# Side-chain replacements in an antibody Fv modelled against a LysM domain protein

The target is a LysM domain-containing protein from Oscillospiraceae, and the sequence used may represent a single domain of it. The site comprises helical residues and neighboring loops, with a mixture of aromatic, charged and polar side chains.

Target sequence: MSPVKVSDLAFVNAKPAETYRVHTVVHGDTLWNIAVKYLGKGNRYTEIVKLNGLKSNVIYSGMKLKIPN

Starting antibody Fv: VH: QVQLLESGGKLVKPGGSLRLSCAASGFTFSDYAMIWIRQAPGKGLEWISYINGNGGSIIYADSLMGRFTISRDNAKNSLYLQMNSLRTEDTAVYYCAREVALTNGGGLPSDVIGHWGQGTLVTVSS VL: DIVMTQSPLSLPVTPGEPASISCRSSQSLLILDGGSFLEWYLQKPGQSPQLLIYLASNRFSGVPDRFSGSGSGTDFTLKISRVEAEDAGVYYCMQNDGSTYTFGGGTKVEIK

In silico complex, binder last:
Amino acid sequence: MSPVKVSDLAFVNAKPAETYRVHTVVHGDTLWNIAVKYLGKGNRYTEIVKLNGLKSNVIYSGMKLKIPN
Amino acid sequence: QVQLLESGGKLVKPGGSLRLSCAASGFTFSDYAMIWIRQAPGKGLEWISYINGNGGSIIYADSLMGRFTISRDNAKNSLYLQMNSLRTEDTAVYYCAREVALTNGGGLPSDVIGHWGQGTLVTVSS
Amino acid sequence: DIVMTQSPLSLPVTPGEPASISCRSSQSLLILDGGSFLEWYLQKPGQSPQLLIYLASNRFSGVPDRFSGSGSGTDFTLKISRVEAEDAGVYYCMQNDGSTYTFGGGTKVEIK
């Protein structure tokens, strides 16, 4: 049985903490276009939903969203 | 009309390299993400890679192990796939495809593969 | 890794009769509004694939209404209410979670 490397521990323990940046919602933002801007693909907006514990797709100006790195 | 035309497929020996091209017309190329998908003879479809409209976001299928590189030249309306260290299991028809965003009538978009090219055959054989 | 499993592998159908194809995902494809990132594609003999259904149940432009998709989460179905000769080909489900695209293994529909 091989010893677990530090990089392997990061994969094994992937859920204890997440790195993220913060985006402040502005007029015209949707979760989809924020995902396009930061994550490069609109369907990845579901990662923003999960990270922020959102219960709906509705967002408003001034709201702060954690965006996964 | 949206047209996607792949080219560059040919017979290549294992370990060789090949660059595929896809010529796009009938739409503003830089506005759309593009995808490569392949199909081995008699087999199913396999996604290879994705590149967004400005080229700033690129994703590869894990199975490629860093051997393929997707790129685009928006001035030439062209998508490319550079394939290195080719193996016999890379033998397939390679499709270029355009991704579009569609809504479900409730306003929420989804990325889908809306248009496919005709494919170009790559054969990797001794 | 998400695995997409289709059944049956082959489906001979009499013209005018219904057909039903199953697709199962190893992980839930549910999104917040109750939809799922699940698509259906048809590859007719000698042709490139074409989109039929997106978000599990929405027909793409120009797709006849005899095609319908249903299901949510892990279990999805494509139905053809009255199969026509032009419906012959291989049907693929696909998931697109934003990070990967995974096709099912395909279901070959043959006209008897």

All structures and binding outcomes here come from prediction, and none from measurement. The prefixes H: and L: mark the antibody's heavy and light chains, while residues without a prefix belong to the target. Numbering runs sequentially along each chain and follows no antibody convention. Each candidate is built from and compared with the working design, the best one up to that point.

## 1. H:Asp111Gly

H:Asp111, in CDR-H3, forms a salt bridge with Lys41 and hydrogen-bonds to the backbone of Gly42 and Asn43. Its own backbone also bonds to Asn43. Placed in the working design, H:Asp111Gly shifts predicted binding very unfavorably.

The candidate has no reliable pose and is discarded. Glycine removes a carboxylate that pairs with both a positive charge and the target backbone, which probably costs the loop an anchor.

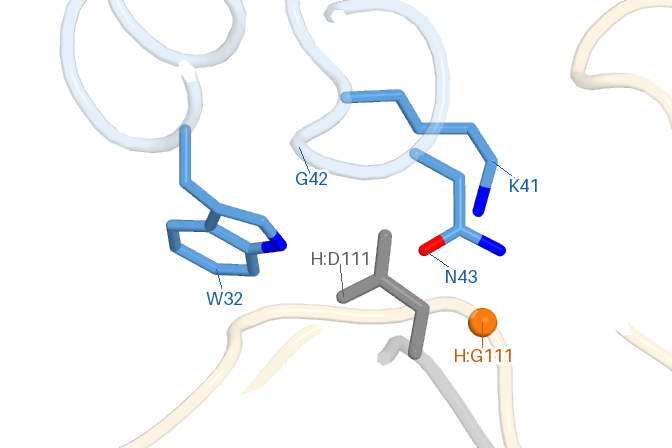
H:Asp111Gly, overlaid on the earlier design's pose near Trp32, Lys41, Gly42 and Asn43, with the old side chain gray, the new one orange and target residues blue. Dashes in these pictures mark polar contacts in a single prediction; the description keeps to bonds found in a majority of the models.

## 2. H:Pro109Ala

H:Pro109, also in CDR-H3, rests against Trp32. H:Pro109Ala leaves the antibody's modelled hold on the target looser, and is not retained.

Alanine still meets Trp32, and L:Asp33 gains a hydrogen bond to Asn57, but H:Leu108 loses contact with Tyr45. A methyl group probably covers the indole ring less well than proline does.

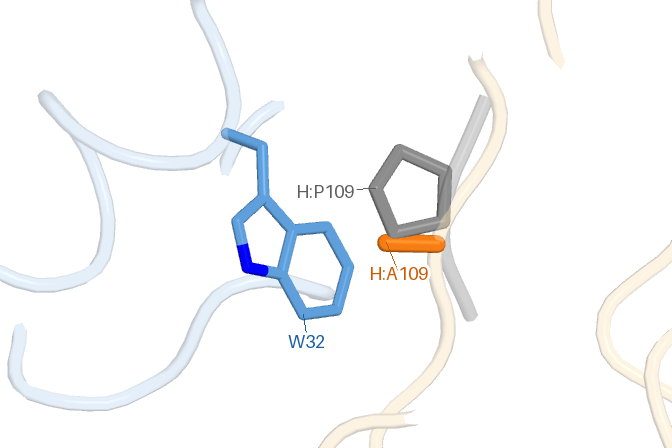
H:Pro109Ala beside Trp32.

## 3. L:Leu32Ile

L:Leu32, in CDR-L1, lies against Val49 and the loop residues Lys55, Ser56 and Asn57. If L:Leu32Ile is made, binding is expected to be better, so this candidate becomes the working design.

Isoleucine keeps those contacts and adds Tyr45 and Leu54. Its neighbor L:Asp33 now hydrogen-bonds to Tyr45 and Asn57, although H:Leu108 loses its packing with Tyr45. The two isomers are equal in size, which suggests that branching nearer the backbone fits this partly hydrophobic patch better.

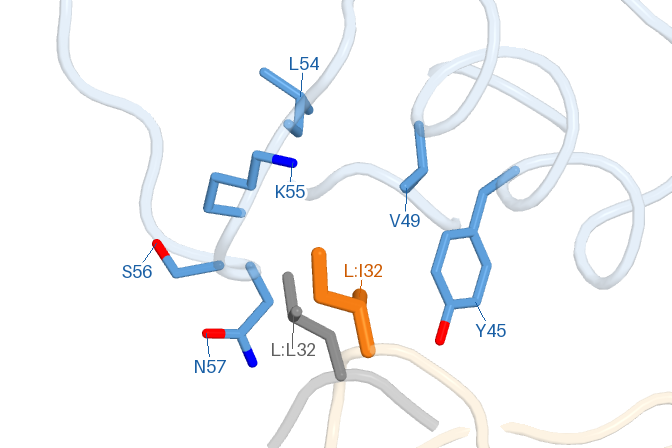
L:Leu32Ile among Tyr45, Val49, Leu54, Lys55, Ser56 and Asn57.

## 4. L:Asp33Arg and L:Gly98Pro

L:Asp33 hydrogen-bonds to Tyr45 and Asn57, while L:Gly98, in CDR-L3, only grazes Lys41, Asn43 and Arg44. With both replaced, predicted affinity is about level with that of the working design, which stays in place.

Arginine gives up the aspartate's bonds and touches Ser56. Proline contacts Asn43 and Arg44, and its backbone bonds to Lys41. Elsewhere, H:Pro109 gains contact with Tyr45, L:Ile32 loses Tyr45 and Leu54, and H:Ser57 loses a bond to the Leu39 backbone. Gains and losses may cancel, but the two replacements cannot be judged separately.

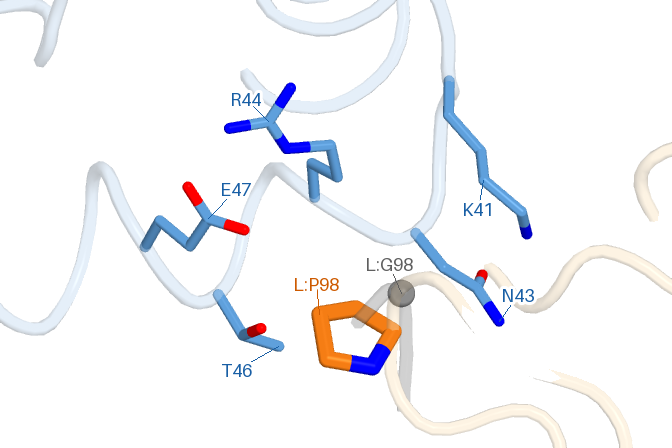
L:Gly98Pro near Lys41, Asn43, Arg44, Thr46 and Glu47.

## 5. H:Ala101Val

H:Ala101, in CDR-H3, touches Trp32. H:Ala101Val is computed to be favorable for binding and joins the working design.

Valine has the same partner, so the contacts alone do not explain the gain. Its larger nonpolar surface plausibly covers more of the tryptophan.

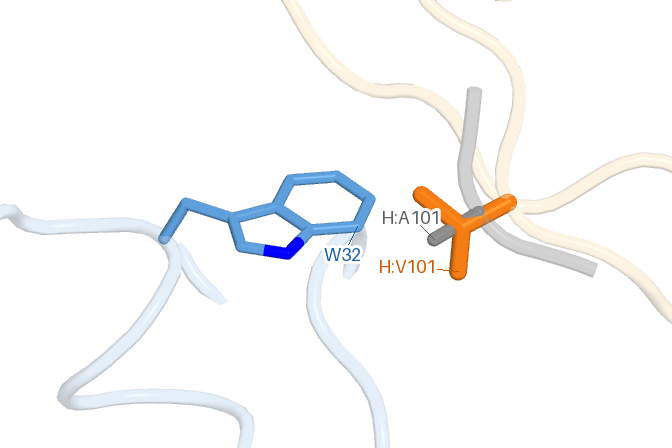
H:Ala101Val beside Trp32.

## 6. H:Pro109Phe

H:Pro109 remains in contact with Trp32. Introducing H:Pro109Phe shifts predicted binding unfavorably, and proline is kept.

Phenylalanine also reaches Trp32, and L:Phe37 picks up contact with Thr46, so no lost interaction accounts for the result. Since alanine also fares worse, the position may prefer an intermediate size.

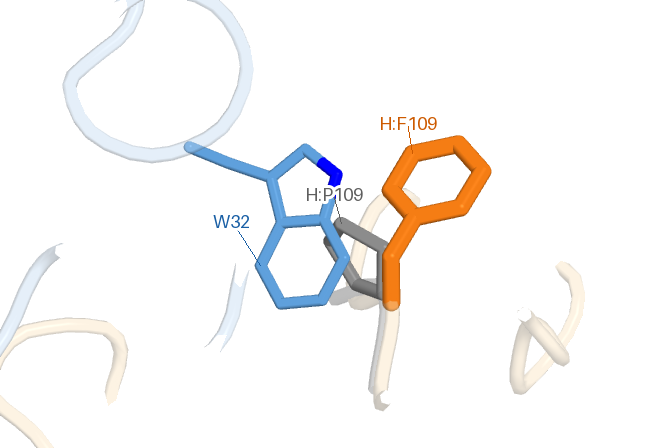
H:Pro109Phe beside Trp32.

## 7. H:Glu99Leu and L:Phe37Leu

H:Glu99, in CDR-H3, forms a salt bridge with Lys41, and L:Phe37, in CDR-L1, sits against Trp32, Asn43 and Tyr45. Together, the replacements leave the predicted hold on the target much looser, and neither is kept.

No dependable pose emerges. The lysine loses an acidic partner as a broad aromatic surface is removed, and either change could be responsible.

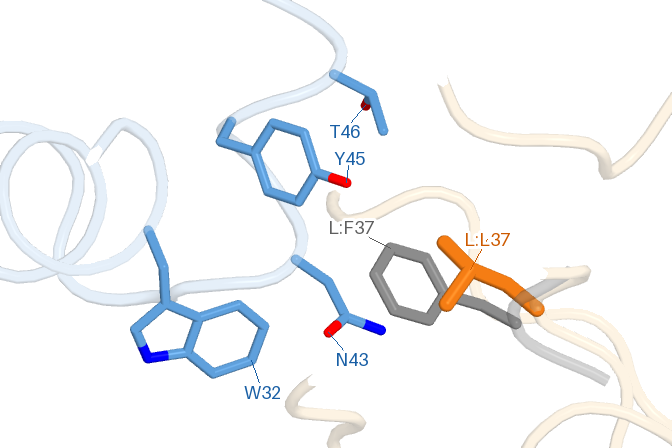
L:Phe37Leu, overlaid on the earlier design's pose near Trp32, Asn43, Tyr45 and Thr46.

## 8. L:Asp33Ser and L:Gly98Tyr

L:Asp33 bonds to Tyr45 and Asn57, and L:Gly98 lightly brushes Lys41, Asn43 and Arg44. If both replacements are made, binding is expected to be far poorer, and the candidate is set aside.

Serine scarcely reaches the aspartate's partners, and tyrosine lies against Lys50. L:Asp97 gains a hydrogen bond to Thr46, while L:Ser99 gains contact with Arg44 but loses its bond to Glu47. The cost may come from the missing CDR-L1 bonds, from fitting a bulky ring into CDR-L3, or from both.

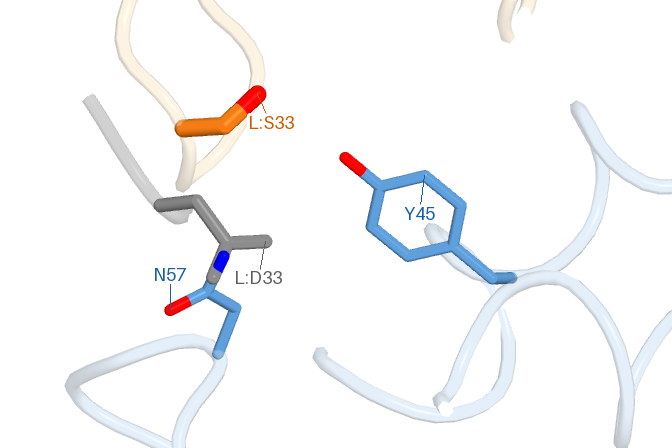
L:Asp33Ser near Tyr45 and Asn57.

## 9. H:Ser110Ala and L:Asn96Gly

H:Ser110, in CDR-H3, has only marginal contact with Trp32 and Asn43. L:Asn96, in CDR-L3, bonds to Asn43 through its backbone. Relative to the working design, the pair raises predicted affinity, and both replacements are carried forward.

Alanine remains marginal, and glycine preserves the backbone bond, which needs no side chain. Nearby, L:Asp97 gains a hydrogen bond to Thr46, and L:Gly98 forms a backbone-to-backbone bond with Asn43. Glycine may let CDR-L3 settle more closely against the helix, although neither replacement is tested alone.

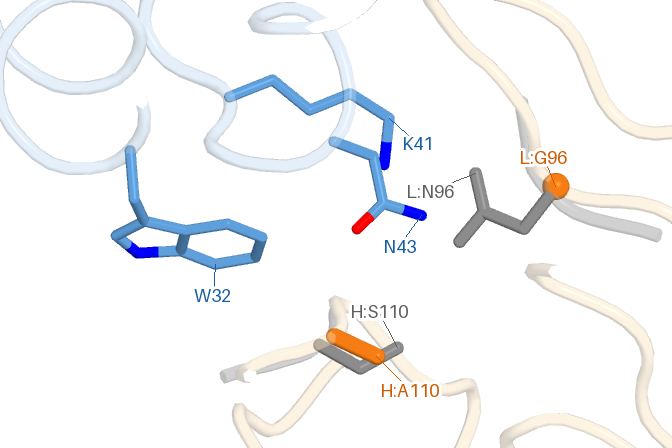
L:Asn96Gly and H:Ser110Ala near Trp32, Lys41 and Asn43.

## 10. H:Ser57Leu

H:Ser57, in CDR-H2, hydrogen-bonds to the backbone of Leu39. H:Ser57Leu is modelled as unfavorable for binding, so serine stays.

Leucine cannot make that bond and rests against Gly40. The pose shifts, breaking the bonds from H:Tyr50 to the Gly40 backbone and from L:Ser99 to Glu47. A small polar residue appears to suit this stretch of target backbone better than a larger hydrophobic one.

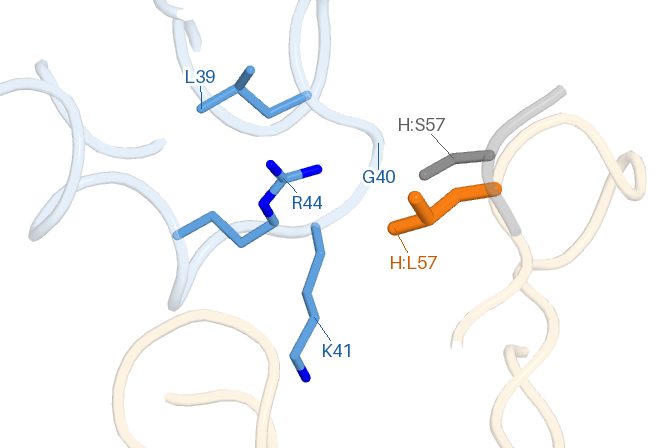
H:Ser57Leu near Leu39, Gly40, Lys41 and Arg44.

## 11. H:Ser57Gln and L:Asp33Asn

H:Ser57 bonds to the Leu39 backbone, and L:Asp33 to Tyr45 and Asn57. Placed together in the working design, the two amides shift predicted binding very unfavorably and are dropped.

Glutamine touches Leu39 and Gly40 without restoring serine's bond, perhaps because it is too long. Asparagine keeps the bond to Asn57 but loses the one to Tyr45, and it removes a negative charge near a basic target surface. Each may contribute to the decline.

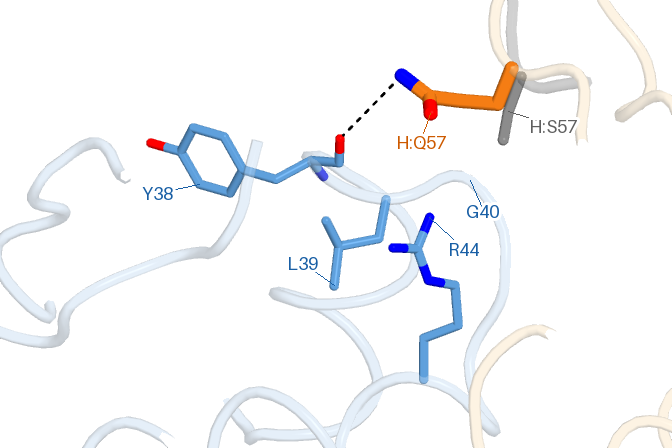
H:Ser57Gln near Tyr38, Leu39, Gly40 and Arg44.

## 12. H:Leu108Asn

H:Leu108, in CDR-H3, now only skims Tyr45. H:Leu108Asn leaves the modelled hold on the target about as it was, and the working design is unchanged.

Asparagine makes no consistent contact with the target. L:Asp97 gains a salt bridge with Lys50, while L:Asp33 loses its bond to Tyr45 and L:Gly98 its bond to Asn43. The leucine probably contributes little at this stage, and the indirect changes may offset each other.

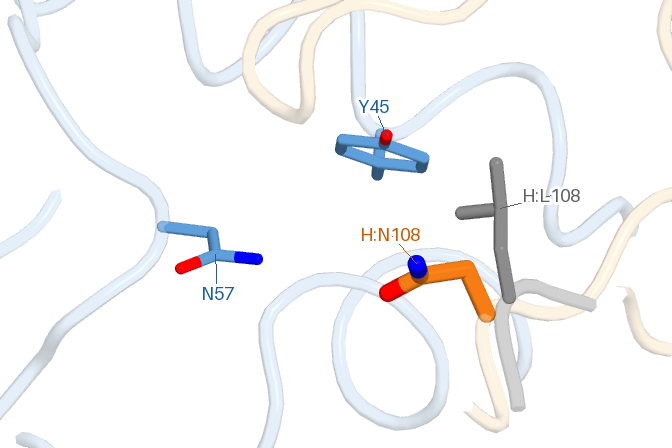
H:Leu108Asn with Tyr45 and Asn57.

## 13. L:Phe37Leu and L:Asp97Asn

L:Phe37 now lies against Asn43, Tyr45 and Thr46, and L:Asp97 hydrogen-bonds to Thr46. If these replacements are made, predicted binding is much poorer, and they are not adopted.

Leucine reaches only Asn43, while asparagine retains the bond to Thr46. L:Ile31 moves from Thr46 to Tyr45, and L:Asp33 loses its bonds to Tyr45 and Asn57. Both candidates containing L:Phe37Leu fare far worse, which suggests that the ring supports CDR-L1 against the helix. However, each also removes an acidic residue, so the ring's role is not isolated.

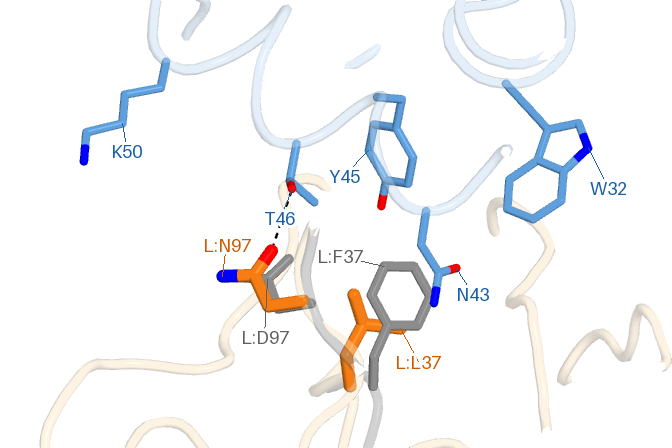
L:Phe37Leu and L:Asp97Asn near Trp32, Asn43, Tyr45, Thr46 and Lys50.

## 14. H:Pro109Leu

H:Pro109 still sits against Trp32. With H:Pro109Leu, computed affinity is neither clearly raised nor lowered, and proline remains.

Leucine maintains the Trp32 contact. Taken with the alanine and phenylalanine results from earlier working designs, this suggests that a medium-sized aliphatic group matters more than the proline ring itself.

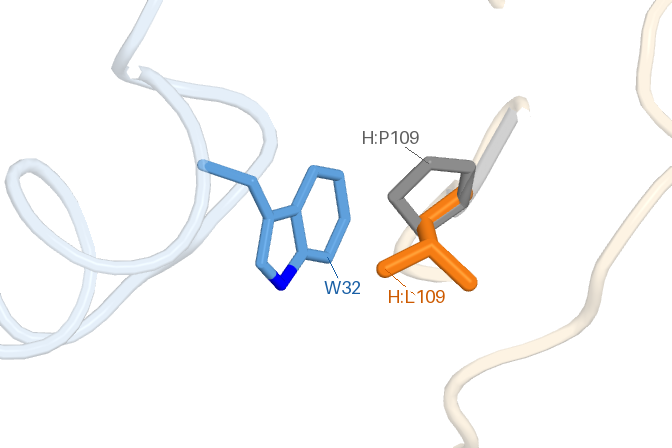
H:Pro109Leu beside Trp32.

## 15. H:Gly106Ser

H:Gly106, in CDR-H3, has no persistent contact with the target. H:Gly106Ser has essentially no effect on predicted binding and is not carried forward.

Serine likewise stays clear of the target, which probably explains why the small addition is tolerated.

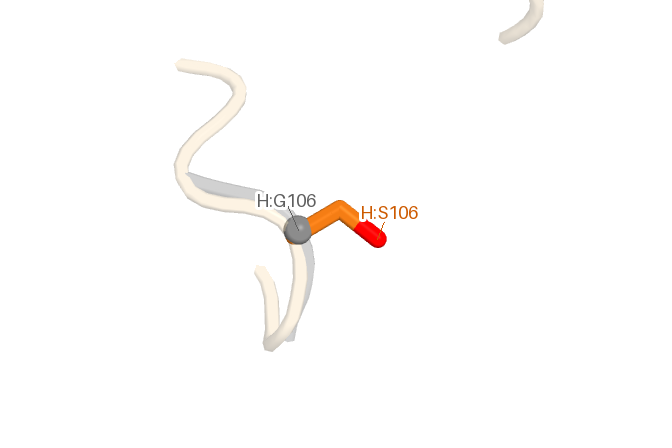
H:Gly106Ser, with the earlier antibody overlaid on the new pose and no target residue close enough to draw.

## Final design and the preferences of the site

The best design overall is candidate 9, which carries L:Leu32Ile, H:Ala101Val, H:Ser110Ala and L:Asn96Gly. Its predicted binding is far better than that of the starting Fv, and its interface is modelled with confidence.

Final antibody Fv: VH: QVQLLESGGKLVKPGGSLRLSCAASGFTFSDYAMIWIRQAPGKGLEWISYINGNGGSIIYADSLMGRFTISRDNAKNSLYLQMNSLRTEDTAVYYCAREVVLTNGGGLPADVIGHWGQGTLVTVSS VL: DIVMTQSPLSLPVTPGEPASISCRSSQSLLIIDGGSFLEWYLQKPGQSPQLLIYLASNRFSGVPDRFSGSGSGTDFTLKISRVEAEDAGVYYCMQGDGSTYTFGGGTKVEIK

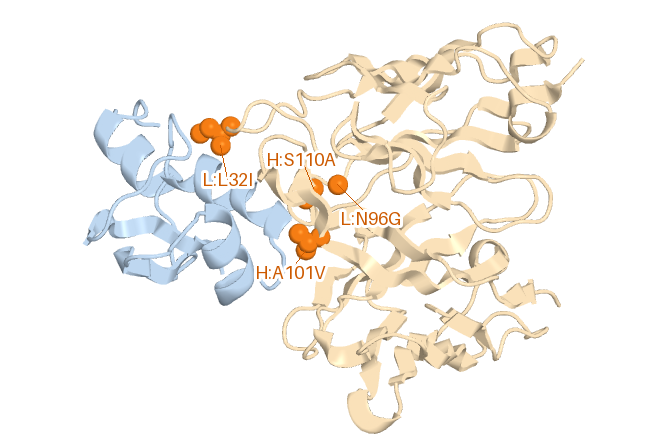
The final complex, with the target pale blue, the antibody pale orange and side chains that differ from the start shown as orange spheres.

The predictions favor acidic partners for Lys41. H:Asp111, which also bonds to the backbone of Gly42 and Asn43, has the clearest support, while the evidence for H:Glu99 comes from a paired replacement. H:Tyr50 and L:Tyr101 also contact this lysine but are untested. Nearby, the Leu39 backbone is best matched by the short hydroxyl side chain of H:Ser57.

On the nonpolar surfaces, the models prefer aliphatic groups of moderate size and suitable shape. Valine at H:101 and proline or leucine at H:109 suit Trp32, and isoleucine at L:32 suits the patch around Val49 and Leu54. Paired replacements lend more tentative support to an aromatic ring at L:37, aspartates at L:33 and L:97, and the combination of glycine at L:96 with alanine at H:110. H:106 and H:108 tolerate the polar residues tried, without benefit.

The predictions argue against stripping the side chain from H:Asp111, placing alanine or phenylalanine at H:109 and enlarging H:Ser57. With less certainty, they also disfavor exchanging L:Phe37 for leucine or giving up the salt bridge between H:Glu99 and Lys41.